Mutating a helical minibinder against a flavodoxin

The target was a flavodoxin from Salinivirgaceae, or possibly one domain of it. Flavodoxins are small proteins that carry electrons on a flavin cofactor.

Target sequence: MNTTGIFYAPKGGSTEKIARKIHQHLPSAALKSVPEASVDDMMHYDNLILGIATIGKETWNQEIKKSGWDLVMPHIDKADFTGKKVAIFGLGDSVTYDLHFVDAVGILGQKLRERGAELVGFTDTKDYNFRESKAIEGDQFMGLPIDEDFEEEKTDERIDQWVKDLTKKMS

Starting sequence of the 72-residue minibinder: NEEELIEAHKQHLRMYKKLSKELRKLFKRIIIQIRDNGKPDEEDLEELKKSSPKDQKKFRKVVEDFFKKFGR

Computed backbone of the complex, before any changes:
Amino acid sequence: MNTTGIFYAPKGGSTEKIARKIHQHLPSAALKSVPEASVDDMMHYDNLILGIATIGKETWNQEIKKSGWDLVMPHIDKADFTGKKVAIFGLGDSVTYDLHFVDAVGILGQKLRERGAELVGFTDTKDYNFRESKAIEGDQFMGLPIDEDFEEEKTDERIDQWVKDLTKKMS
Amino acid sequence: NEEELIEAHKQHLRMYKKLSKELRKLFKRIIIQIRDNGKPDEEDLEELKKSSPKDQKKFRKVVEDFFKKFGR
């Protein structure tokens, strides 16, 4: 019924790996990397699943430049996402960067909410061990955190449960 | 600089991933315990002692490397 697009950056690493695993659960969804896509491409879909990495404690501008989101972000900041449901997954390191855990998920989520998006796919924090995150709203993350550095054994179950929950909300 | 931090993180992860699966779980607990309580729990120190002396030495090097590179 509703169309879904998966958009992620960067290519060639853990973020792409997770995007491809999510796509295996949603084979009818489009799967595109952000440097090769535009905001116009995102507008074709009712539902968006967005993937972004947090690489330590760098500023947002440094993170989007390294992740490949920098070229599309100015267009996102001007676009209207009203009527779209958006879920965000993010790569982070909960052990090394426990004060900045998946901050990019929170920053991207807030920007999309400011542009009219309905954020879905919040994740309970109790299965995670970290100190601080900009992705927290109440007792939940504003998306799905994935830690391929120190919690890689939990990735498949986290994805499986998250996609099952998303299917209920993105219908 | 930022490139040096990224390389230090990669070097640390390579050391960490050479630990056995059981020692990697123990590493995570011990790092969290030191961060939160200032020292490892006695139960987890006793668990480490069940490993060979070689593995204990390798483990201690990975913990020391973590705090050298990323500690408070």

The site lay mostly on loops and was largely acidic. One stretch of the target presented Asp93, Val95, Thr96, Tyr97 and Asp98, with Asn129 and Arg131 nearby, while another placed Phe150 among Asp149, Glu151 and Glu153. The binder faced it with its first, second and fourth helices. All structures and binding outcomes here come from computation, not from experiment.

The first mutant changed isoleucine 32 to alanine in the binder's second helix and was predicted to strengthen binding. Ile32 had rested against target Asn129, whereas alanine made no lasting contact. Elsewhere, binder His9 gained packing against target Asp149, and binder Lys28 lost its packing against target Phe150. These shifts did not clearly explain the gain, but the mutant became the best design so far.

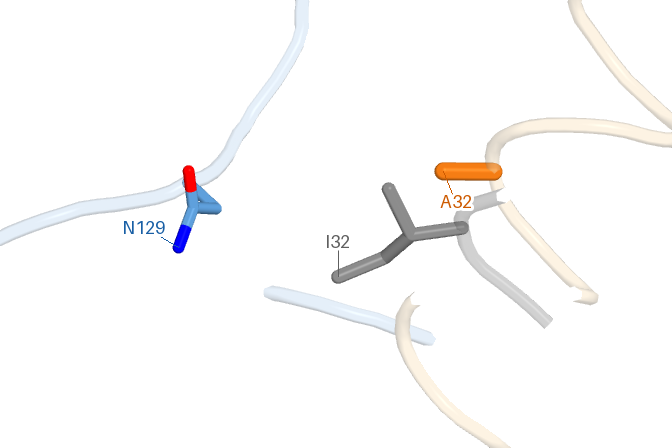
Isoleucine 32 to alanine near target Asn129, with the old side chain gray, the new one orange and target residues blue. In every panel, a dashed line is a polar contact in that particular model; a bond that most other predictions lack is treated as absent in the text.

Changing the neighboring isoleucine 31 to methionine gave a poorer predicted binder. Ile31 had only grazed target Val95, and methionine found no stable contact. Binder Lys28 and Arg35 also lost their contacts with Val95, suggesting that isoleucine helped position its neighbors.

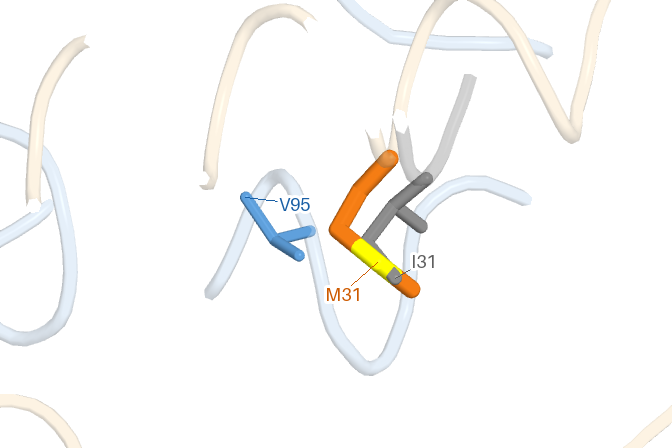
Isoleucine 31 to methionine beside target Val95.

A mutant combining histidine 12 to threonine, lysine 28 to arginine and glutamine 33 to glutamate was predicted to be tolerated, with no real change, and was not kept. In the second helix, Arg28 added packing against target Phe150 and Glu151 and salt bridges to Glu151 and Glu153, but also approached the target's positive Lys154, which may have offset them. Binder position 12 still only brushed Phe150, and position 33 still had no steady partner.

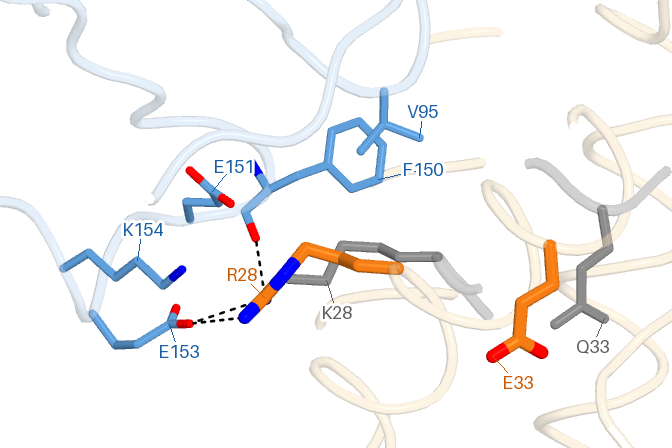
Lysine 28 to arginine and glutamine 33 to glutamate, with target Val95, Phe150, Glu151, Glu153 and Lys154.

Phenylalanine 27 to leucine, also in the second helix, was predicted to weaken binding. The binder's ring had packed against target Phe150, and leucine lost that contact, probably because it was too short to reach.

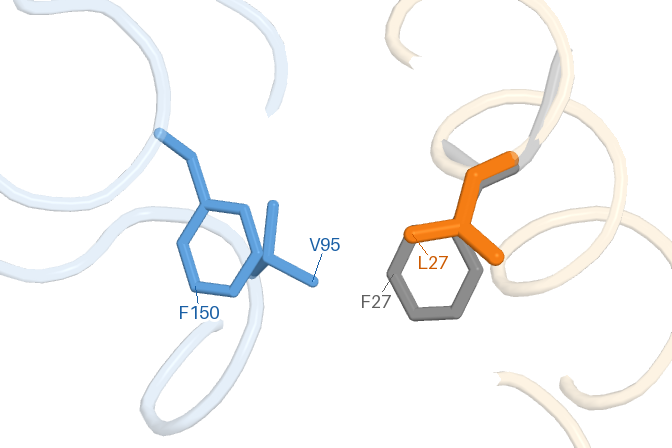
Phenylalanine 27 to leucine, with target Val95 and Phe150.

Further along that helix, arginine 35 to phenylalanine was predicted to be severely damaging. Arg35 had hydrogen-bonded to the backbone of target Val95 and Thr96 and formed a salt bridge with Asp98. A phenyl ring can do neither, which may be why the mutant could not be placed reliably on the target.

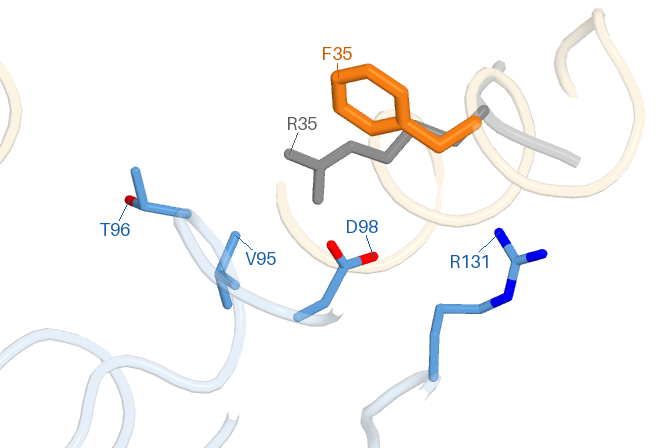
Arginine 35 to phenylalanine, overlaid on the earlier pose, with target Val95, Thr96, Asp98 and Arg131.

In the first helix, histidine 9 to phenylalanine made a far poorer predicted binder. His9 had hydrogen-bonded to target Asp93 while lying against Thr96 and Asp149. Phenylalanine packed against Asp149 and Phe150 instead, which apparently could not replace the polar link to the Asp93 loop.

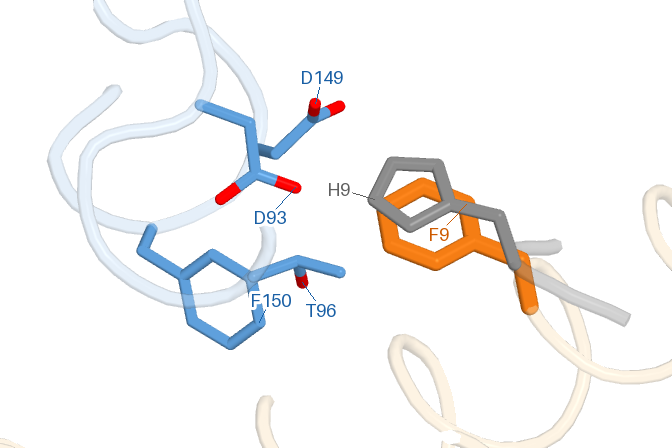
Histidine 9 to phenylalanine among target Asp93, Thr96, Asp149 and Phe150.

One turn along, leucine 13 to tyrosine was predicted to weaken binding greatly. Leucine had sat against target Asp149 and Phe150. Tyrosine kept the former and hydrogen-bonded to the backbone of target Glu148, but lost Phe150, so the nonpolar fit seemed worth more than the new bond.

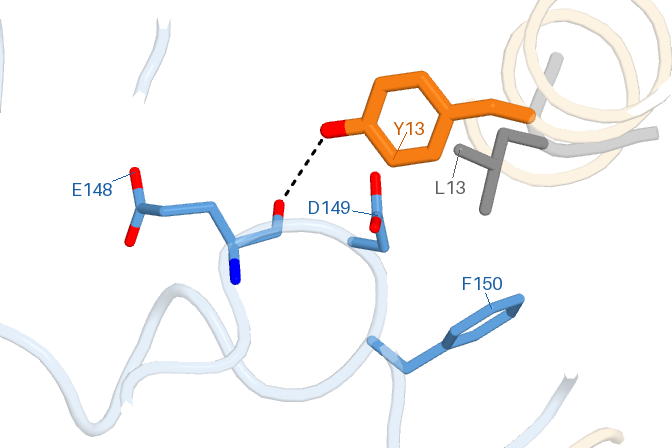
Leucine 13 to tyrosine, with target Glu148, Asp149 and Phe150.

At the binder's C-terminus, arginine 72 to tryptophan was predicted to be very damaging. Although close to the target's positive Arg131, Arg72 had paired with target Asp98 and packed against Leu99. Tryptophan held no contact there, and losing the salt bridge plausibly contributed.

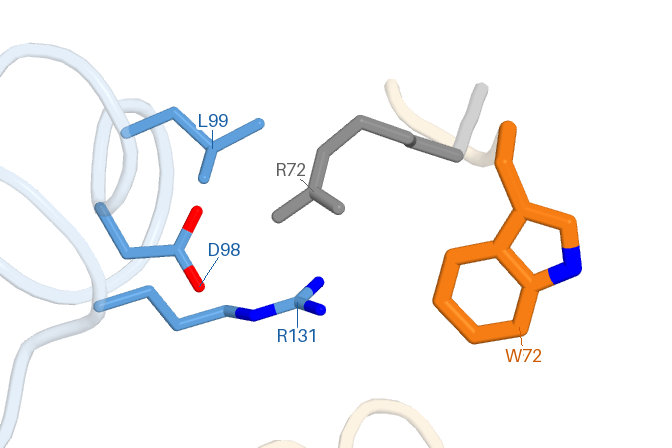
Arginine 72 to tryptophan, with target Asp98, Leu99 and Arg131.

Predicted binding weakened sharply on changing tyrosine 16 to methionine in the first helix. Tyr16 had leaned on target Phe150, and the mutant had no trustworthy bound arrangement. A flexible chain was probably a poor substitute for a flat ring.

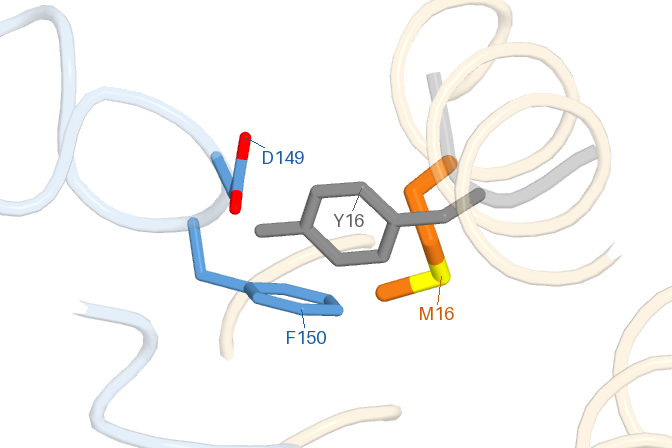
Tyrosine 16 to methionine, overlaid on the earlier pose, with target Asp149 and Phe150.

Histidine 12 to threonine, tyrosine 16 to phenylalanine and lysine 25 to glutamate were together predicted to be advantageous, and all three were carried forward. Phe16 preserved the packing against target Phe150, suggesting that the hydroxyl was dispensable, while Thr12 only skimmed that ring, as histidine had. In the second helix, Lys25 had lacked a partner, and Glu25 sat near the like-charged target Glu153. Binder Lys28 gained a salt bridge to target Glu151, and binder His9 let go of Asp149. No single mutation could be given the credit.

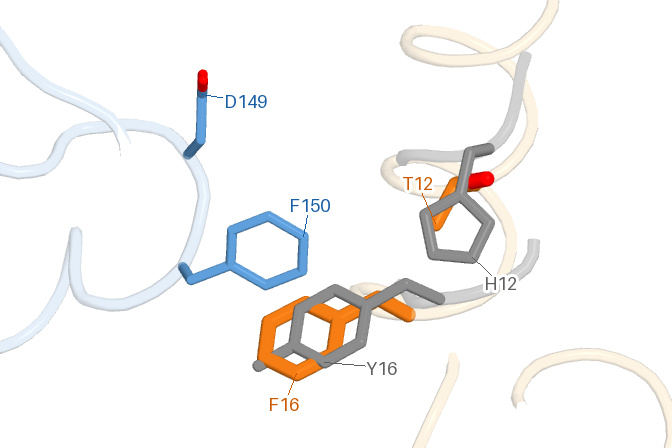
Tyrosine 16 to phenylalanine and histidine 12 to threonine, with target Asp149 and Phe150.

Glutamate 2 to tyrosine, at the start of the first helix, gave a poorer predicted binder than this new best design so far. Glu2 had formed salt bridges with target Lys57 and Lys66. Tyrosine packed against and hydrogen-bonded to Lys66 alone, apparently too little to replace the charge pairing.

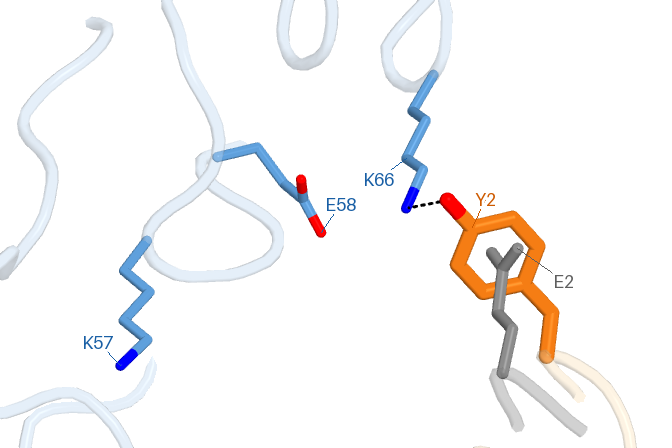
Glutamate 2 to tyrosine, with target Lys57, Glu58 and Lys66.

Leucine 13 to aspartate was predicted to be highly damaging and left the binder's placement uncertain. It likely removed the nonpolar contact with target Phe150 while putting a negative charge beside Asp149.

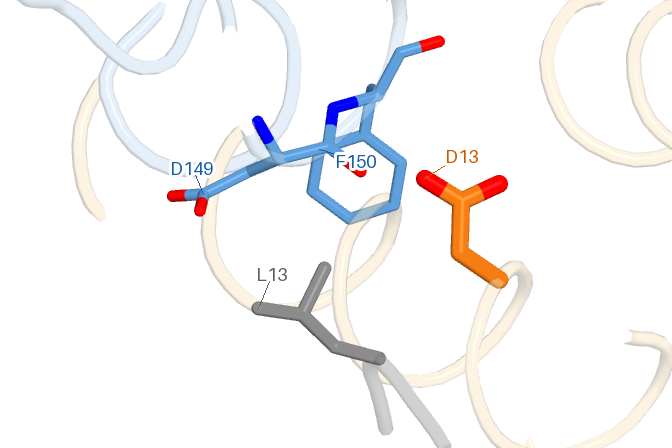
Leucine 13 to aspartate, overlaid on the earlier pose, with target Asp149 and Phe150.

Combining leucine 13 to isoleucine, phenylalanine 16 to arginine and arginine 35 to serine produced a much poorer predicted binder, with no dependable model of the complex. Two partners of target Phe150 and a salt bridge to target Asp98 were altered at once, so the blame could not be divided.

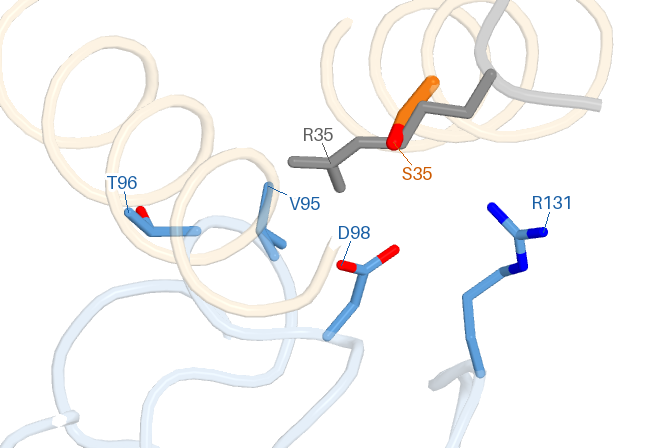
Arginine 35 to serine, overlaid on the earlier pose, with target Val95, Thr96, Asp98 and Arg131.

Isoleucine 31 to glutamine was predicted to weaken binding drastically, and no convincing complex emerged. The isoleucine's glancing contact with target Val95 hardly explained this. Taken with the methionine result, it suggested that a branched, nonpolar side chain supported the local structure.

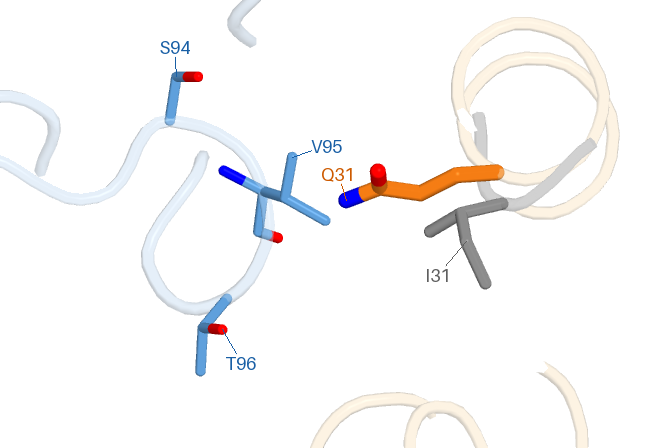
Isoleucine 31 to glutamine, overlaid on the earlier pose, with target Ser94, Val95 and Thr96.

Aspartate 36 to lysine, in the second helix, made a better predicted binder and became the best design so far. Asp36 had formed a salt bridge with target Arg131, whereas lysine had no steady partner, and binder Arg35 now lay near that same positive residue. These contacts did not explain the gain, though a more positive binder may have suited the acidic site.

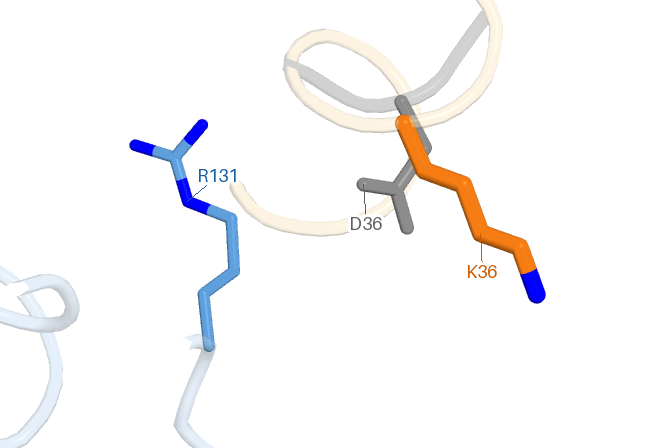
Aspartate 36 to lysine near target Arg131.

Leucine 13 to threonine, phenylalanine 66 to leucine and phenylalanine 70 to alanine were jointly predicted to be severely damaging. Thr13 touched target Asp149 but no longer Phe150. In the fourth helix, Leu66 still met target Val95 and Thr96, but Ala70 scarcely reached Thr96, where Phe70 had packed. Binder Lys28 lost its contacts with Val95 and Glu151, while binder Lys17 picked up target Glu148 and Asp149. Reduced nonpolar packing was a likely cause, though no one mutation was isolated.

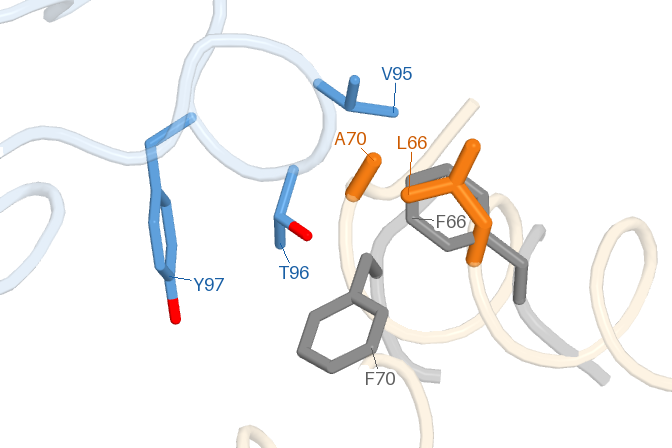
Phenylalanine 66 to leucine and phenylalanine 70 to alanine, with target Val95, Thr96 and Tyr97.

Isoleucine 31 to methionine, repeated on the best design so far, was predicted to weaken binding greatly. This time methionine grazed target Val95 as isoleucine did. Binder Lys28 and Arg35 again lost their hold on Val95, and new contacts from Lys28 to target Phe150 and from binder Lys17 to target Glu148 apparently did not compensate.

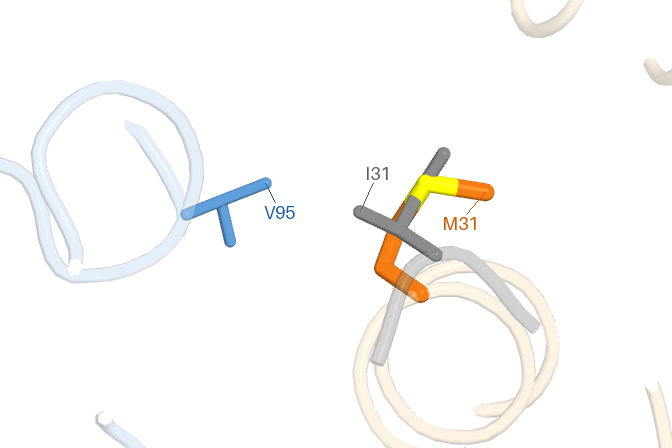
Isoleucine 31 to methionine, shown with target Val95.

The best design overall carried isoleucine 32 to alanine, histidine 12 to threonine, tyrosine 16 to phenylalanine, lysine 25 to glutamate and aspartate 36 to lysine. It was a far better predicted binder than the starting design, with a confidently modeled interface.

Final sequence: NEEELIEAHKQTLRMFKKLSKELRELFKRIIAQIRKNGKPDEEDLEELKKSSPKDQKKFRKVVEDFFKKFGR

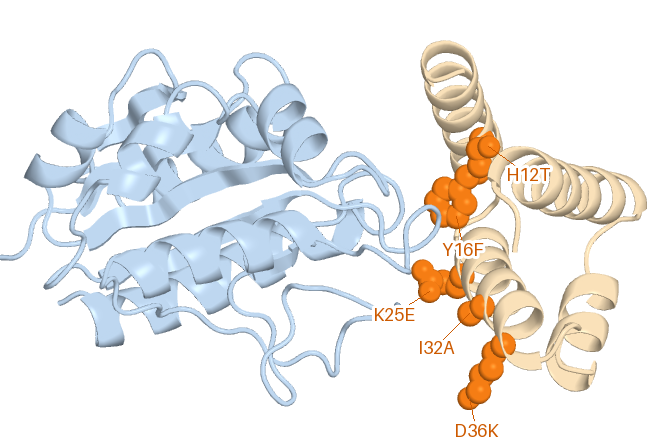
The final complex, with the target pale blue, the binder pale orange and side chains that differ from the start as orange spheres.

For this target, the predictions favored a binder that surrounded target Phe150 with leucine at position 13 and aromatic rings at 16 and 27. They also favored specific polar anchors: binder His9 to target Asp93, Arg35 to Asp98 and the Val95 backbone, and Glu2 to Lys66. Lysine or arginine served at binder position 28, near target Glu151. Binder Phe66 and Phe70 covered target Thr96, although they were changed only as part of a group. Binder Ile31 and Arg72 appeared worth keeping despite having no firm contact in the final model, while alanine at 32 and lysine at 36 were preferred to residues that did touch the target. The predictions argued against replacing the polar anchors with aromatic rings, giving up packing on Phe150, or putting methionine or glutamine at position 31.